An acidic protein surface that also exposes hydrophobic side chains poses a double problem: a binder must cover the nonpolar groups without stranding nearby carboxylates away from water or a polar partner. The target here, a DUF1877 domain-containing protein from Psychrobacter, presents such a surface to a 77-residue helical minibinder. All structures and effects on binding are computed from a model of the interface, not measured.

Target sequence: MSIALGFCTVSNAQLESIISGEIDLHEMRANNDNQYENVIQASFEFYTLEVMDVLGSGEYPISNVLFLANQDTELYEEYEGVLYDNDVVAQIFSDFKETDLDDVIADMGYADDEALLELFKDVQKLFEFADEKDMQVIGFTV

Starting binder: DLEEAIERAFKAFYRFIQSLERRFNAARNSDDDDADDDDANKRFQNAYYFVTKIFVKLLIRIIEAERERRRARRARR

Each trial mutates the working design, meaning the best binder so far, and is compared with it.

## Trial 1

Mutating Phe16 to Tyr and Leu20 to Phe in the first helix is predicted to favor binding. Tyr16 keeps the packing against target Gly56, Leu66 and Phe67 and adds a hydrogen bond to the Leu66 backbone. Phe20 replaces leucine against target Phe67. Either the hydroxyl or the aromatic pairing could help, and both mutations are carried forward.

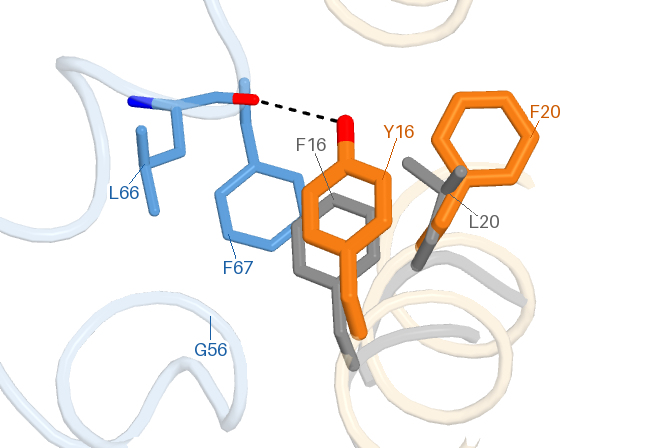
Phe16 to Tyr and Leu20 to Phe (old side chains gray, new orange) with target Gly56, Leu66 and Phe67 (blue). The close-ups each come from a single predicted structure, whose polar contacts are dashed; the text follows the consensus of the predictions, so the two can differ.

## Trial 2

With Arg8 to Ile and Arg15 to Asn, the modelled interface is likely worse than the working design's. Salt bridges to target Glu50 and Asp53 give way to Ile8 packing against target Leu49 and Asn15 grazing target Gly56. Lost charge pairing is a plausible cause.

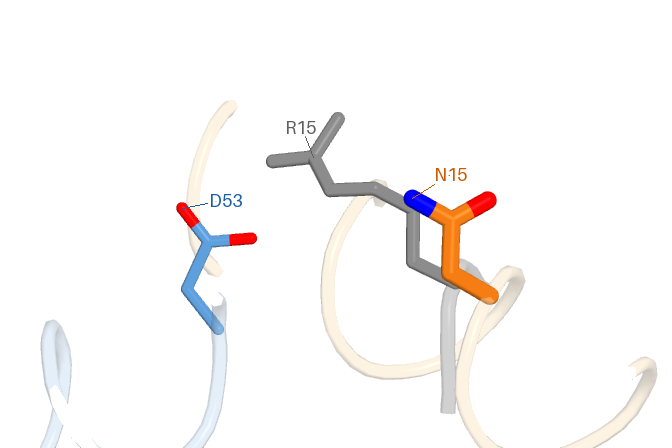
Arg15 to Asn beside target Asp53.

## Trial 3

Phe50 to Met with Ile54 to Trp is a large predicted setback. In the second helix, Phe50 lies against target Leu5, Val82, Gly139 and Phe140, and Ile54 against target Met52 and Thr141. The mutant cannot be placed reliably, so a lost ring or a crowding indole remains conjecture.

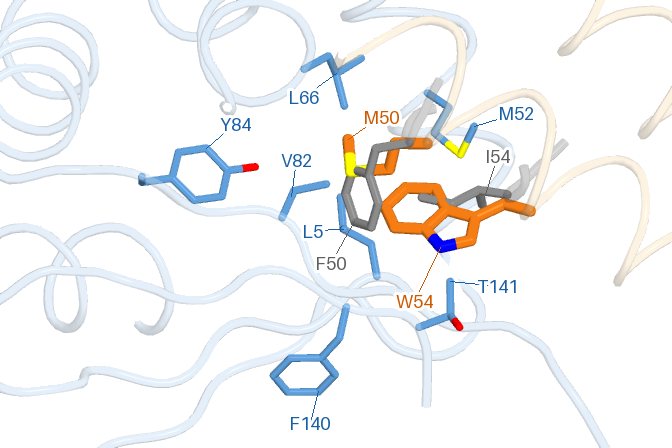
Phe50 to Met and Ile54 to Trp among target Leu5, Met52, Val82 and Thr141.

## Trial 4

In the model, Ala12 to Phe with Asn46 to Thr is a loss for binding. Phe12 extends from target Asp53 to Leu49 and Met52, and Thr46 adds target Asn70 to Ala69 and Gln71. However, binder Ala9 and Phe55 lose target Leu49, suggesting that the new ring displaces existing packing.

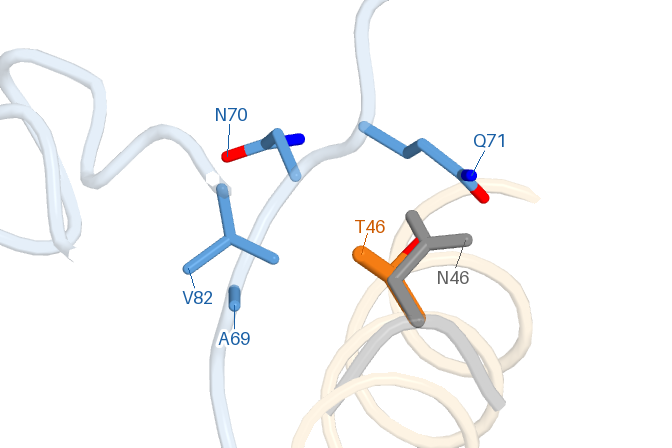
Asn46 to Thr near target Ala69, Asn70 and Gln71.

## Trial 5

Taken together, Arg15 to Lys and Asn46 to Ala appear binding-neutral in the prediction. Lys15 preserves the salt bridge to target Asp53, so either cation may serve. Ala46 retains target Ala69 and Gln71 and adds Asn70. The working design is unchanged.

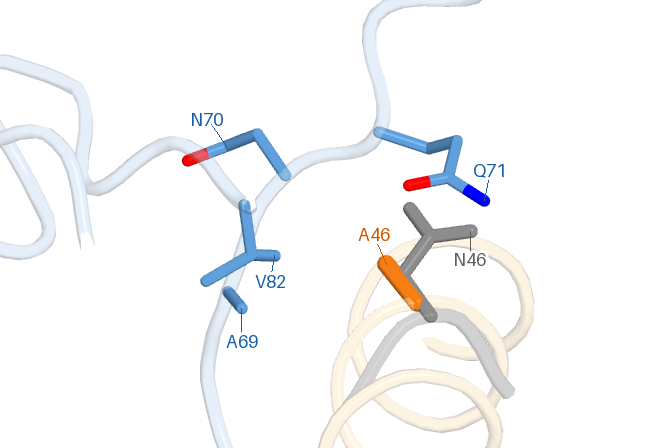
Asn46 to Ala near target Ala69, Asn70 and Gln71.

## Trial 6

Mutating Arg23 to Lys and Ile54 to Tyr is predicted to strongly disfavor binding. Arg23 hydrogen-bonds to target Asn64 and the Gly58 backbone, while Ile54 contacts target Met52 and Thr141. No dependable mutant complex emerges. As in trial 3, an aromatic at 54 may be too bulky, but neither trial isolates it.

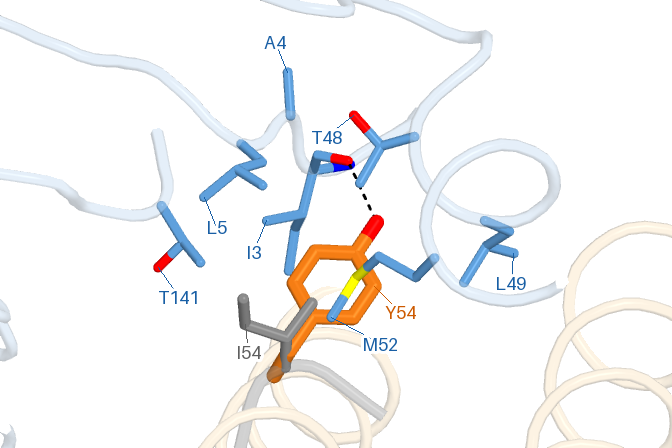
Ile54 to Tyr among target Leu5, Thr48, Met52 and Thr141.

## Trial 7

With Tyr16 to Ile and Tyr49 to Trp, the computed interface is likely far worse. Isoleucine cannot reproduce the hydrogen bond from Tyr16 to target Leu66, and tryptophan enlarges the ring that meets target Tyr76. Either could matter, since the mutant's placement is uncertain.

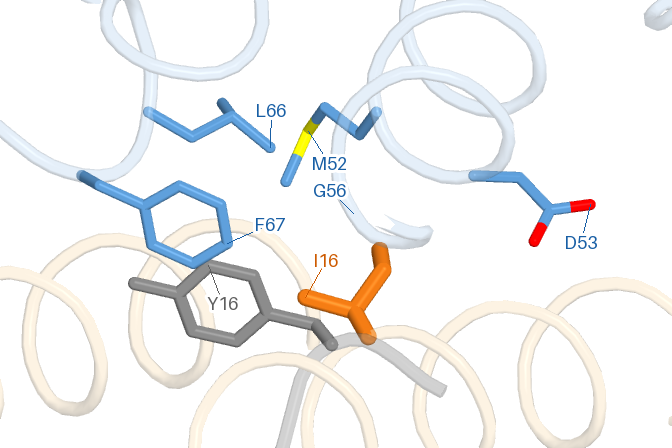
Tyr16 to Ile with target Gly56, Leu66 and Phe67.

## Trial 8

Ala9 to Gly with Ala12 to Thr is expected to be a major setback. The alanines rest against target Leu49 and Asp53, respectively. No trustworthy arrangement is found for the mutant, although flexible glycine and β-branched threonine could both destabilize the first helix.

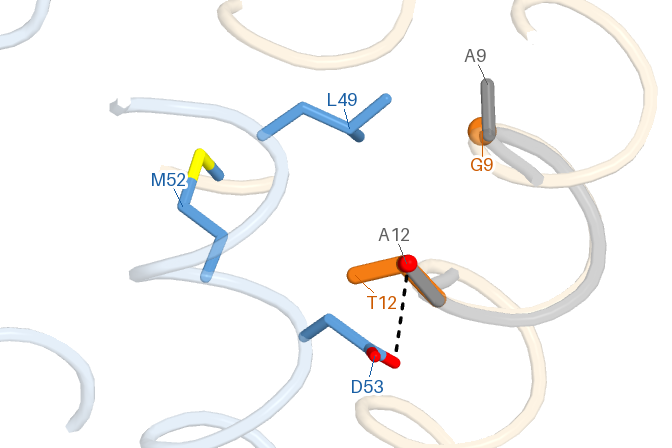
Ala9 to Gly and Ala12 to Thr with target Leu49, Met52 and Asp53.

## Trial 9

Asn46 to Arg with Ala47 to Gln reads as a predicted loss for binding. Arg46 leaves target Ala69 and Gln71 to hydrogen-bond with Thr73, while Gln47 spreads from target Phe67 to Leu68 and Ala69. Binder Phe55 loses target Leu49, so longer side chains against this loop may shift the helix.

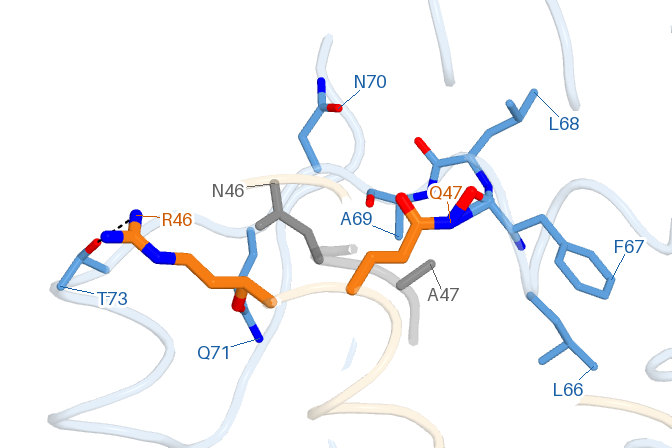
Asn46 to Arg and Ala47 to Gln along target Leu66 through Gln71, with Thr73.

## Trial 10

As a pair, Arg43 to Pro and Phe50 to Tyr appear to disfavor binding in the model. Pro43 gives up the salt bridge to target Asp85 and only brushes Phe67 and Ala69. Tyr50 hydrogen-bonds to the backbone of target Phe140 but loses Gly139. The new bond apparently does not offset these losses.

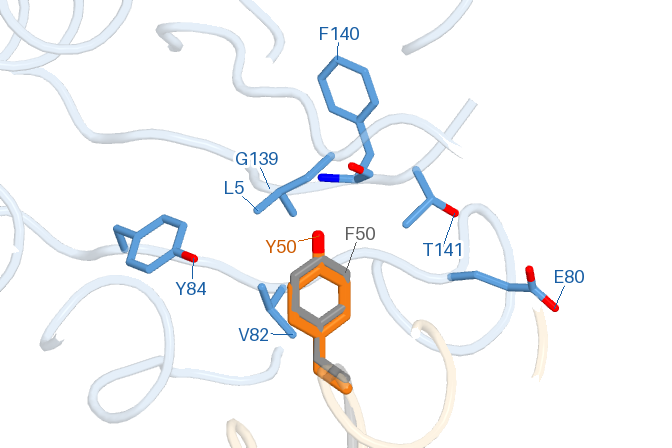
Phe50 to Tyr among target Leu5, Val82, Gly139 and Phe140.

## Trial 11

Mutating Arg15 to His and Arg43 to Trp is predicted to disfavor binding. Salt bridges to target Asp53 and Asp85 disappear, and both rings make only marginal contact. Largely uncharged rings probably suit these acidic patches poorly.

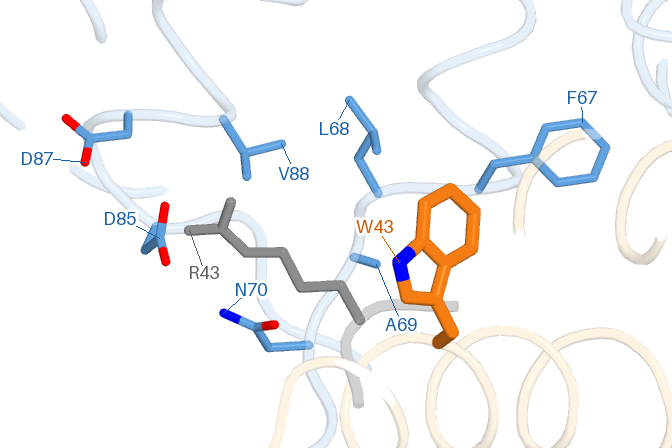
Arg43 to Trp near target Phe67, Leu68 and Asp85.

## Trial 12

With Ala35 to Pro and Arg43 to Gln, the modelled interface likely equals the working design's. Position 35 makes no persistent target contact in either form. Gln43 loses the salt bridge to target Asp85, but a hydrogen bond to target Asn70 and a main-chain bond with Ala69 may compensate. Neither mutation is kept.

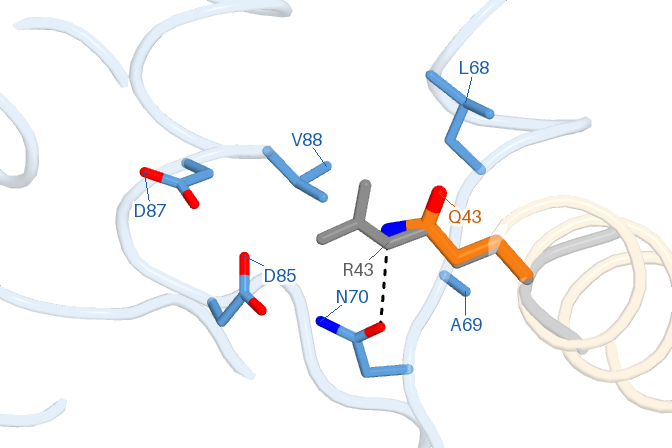
Arg43 to Gln near target Ala69, Asn70 and Asp85.

## Trial 13

Ile54 to Leu with Arg61 to Tyr is predicted to make little difference. Leu54 keeps target Met52 and Thr141 and adds Leu5, consistent with an aliphatic residue fitting here. Tyr61 keeps target Met1 and Ile3, adding Ser2 and a hydrogen bond to the Met1 backbone without evident benefit. The pair is set aside.

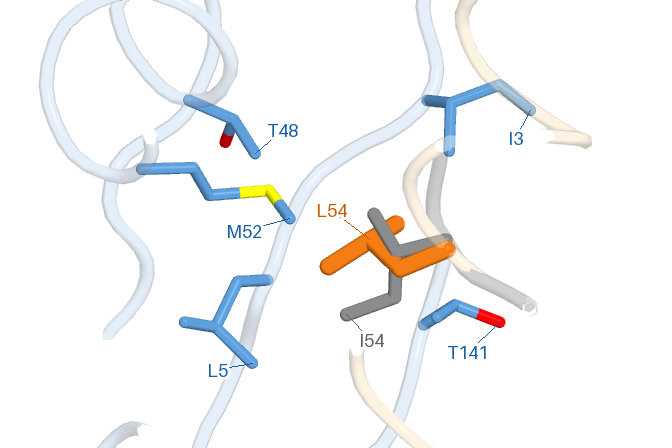
Ile54 to Leu among target Leu5, Met52 and Thr141.

## Trial 14

By the calculation, Lys53 to Arg with Ala65 to Glu is a gain for binding. Arg53 keeps the hydrogen bond to target Tyr76 and now also packs against it, while touching target Glu80 without the former salt bridge. Glu65 just reaches target Met1, where alanine had no stable contact. The flat guanidinium may suit the tyrosine ring, but the contributions are not separated. Both enter the working design.

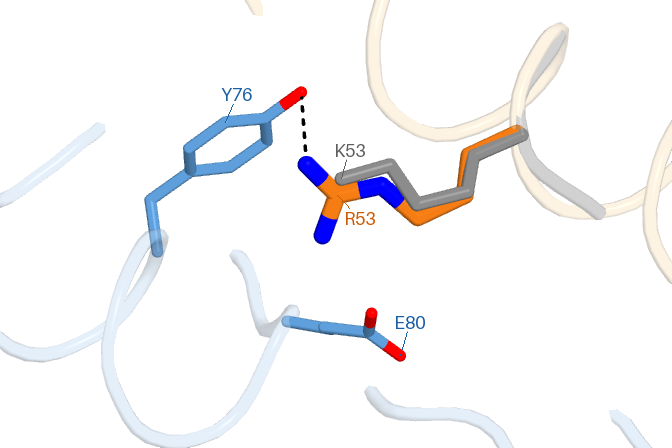
Lys53 to Arg with target Tyr76 and Glu80.

## Trial 15

Together, Phe50 to Met and Phe55 to Tyr appear to sharply weaken predicted binding. Met50 again removes the ring from the target's strands, and Tyr55 adds a hydroxyl where phenylalanine meets nonpolar target Leu49 and Met52. Without a credible bound structure, neither can be singled out.

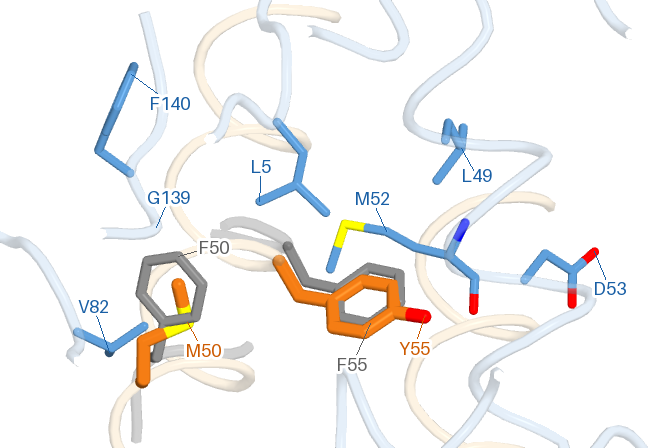
Phe50 to Met and Phe55 to Tyr with target Leu5, Leu49, Met52 and Val82.

## Trial 16

Mutating Ala12 to Lys and Arg53 to Gln is expected to strongly disfavor binding. Lysine may be too large for alanine's place against target Asp53, despite the complementary charge. Glutamine shortens and neutralizes the side chain facing target Tyr76 and Glu80. The new contacts cannot be assigned with confidence.

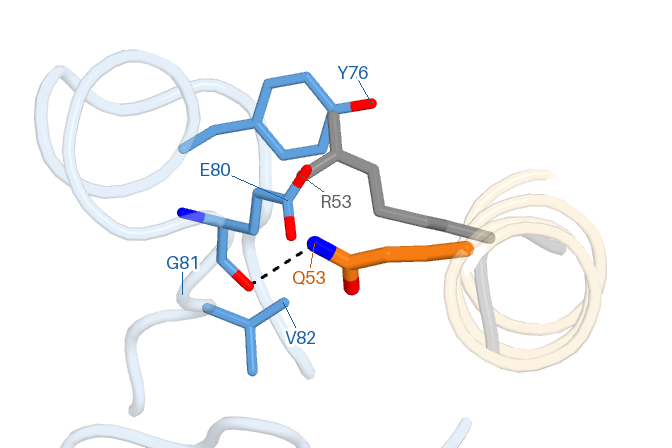
Arg53 to Gln with target Tyr76 and Glu80.

## Trial 17

With Asn46 to Ala and Leu58 to Met, the computed interface is likely better. Ala46 loses a hydrogen bond to the backbone of target Ala69 but stays against Ala69, Asn70 and Gln71. Met58 adds target Thr48 to Ile3 and Leu49, and binder Arg43 gains a salt bridge to target Asp87. Flexible methionine may fit more closely, though neither mutation is tested alone. Both are retained.

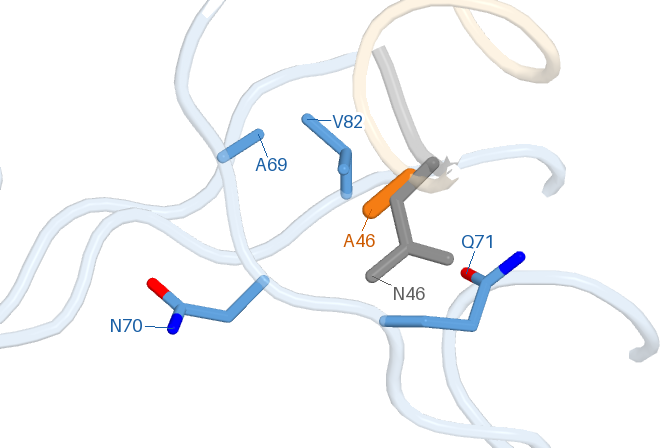
Asn46 to Ala beside target Ala69, Asn70, Gln71 and Val82.

## Trial 18

Ser19 to Glu with Arg43 to Gln is a predicted setback. Glu19 lies against target Ser57, Gly58 and Phe67 but loses serine's hydrogen bond to the Gly56 backbone. Gln43 forfeits salt bridges to target Asp85 and Asp87 and, unlike in trial 12, merely skims the loop. Both make the binder more negative, which probably suits this acidic surface poorly.

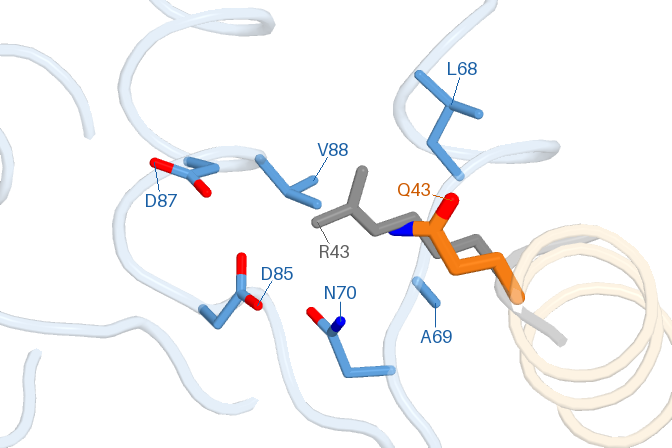
Arg43 to Gln near target Ala69, Asp85 and Asp87.

## Final design

The best design, from trial 17, is predicted to bind far better than the start, with a confidently modelled interface. It carries Tyr16, Phe20, Ala46, Arg53, Met58 and Glu65.

Final binder: DLEEAIERAFKAFYRYIQSFERRFNAARNSDDDDADDDDANKRFQAAYYFVTRIFVKMLIRIIEEERERRRARRARR

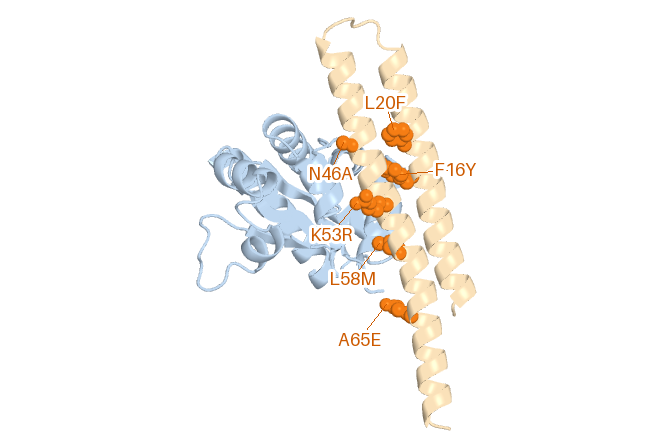
The final complex, with the target pale blue, the binder pale orange and mutated side chains as orange spheres.

The predictions favor a closely fitted hydrophobic core, although paired mutations leave individual preferences tentative. Binder Tyr16 and Phe20 cover target Phe67, with Tyr16 also bonding to the backbone, and binder Phe50 lies on the target's strands. Binder Ile54 (or Leu), Phe55 and Met58 supply nonpolar packing around target Leu49 and Met52. Alanine suits the close approaches at binder positions 9, 12, 46 and 47.

Around this core, the predictions favor Arg or Lys at binder position 15 for target Asp53, binder Ser19 for the target Gly56 backbone, binder Arg43 for target Asp85 and Asp87, and binder Arg53 for target Tyr76 and Glu80. They weigh against aromatics at binder position 54, replacing Phe50, enlarging the small residues, and giving up salt bridges without compensating contacts.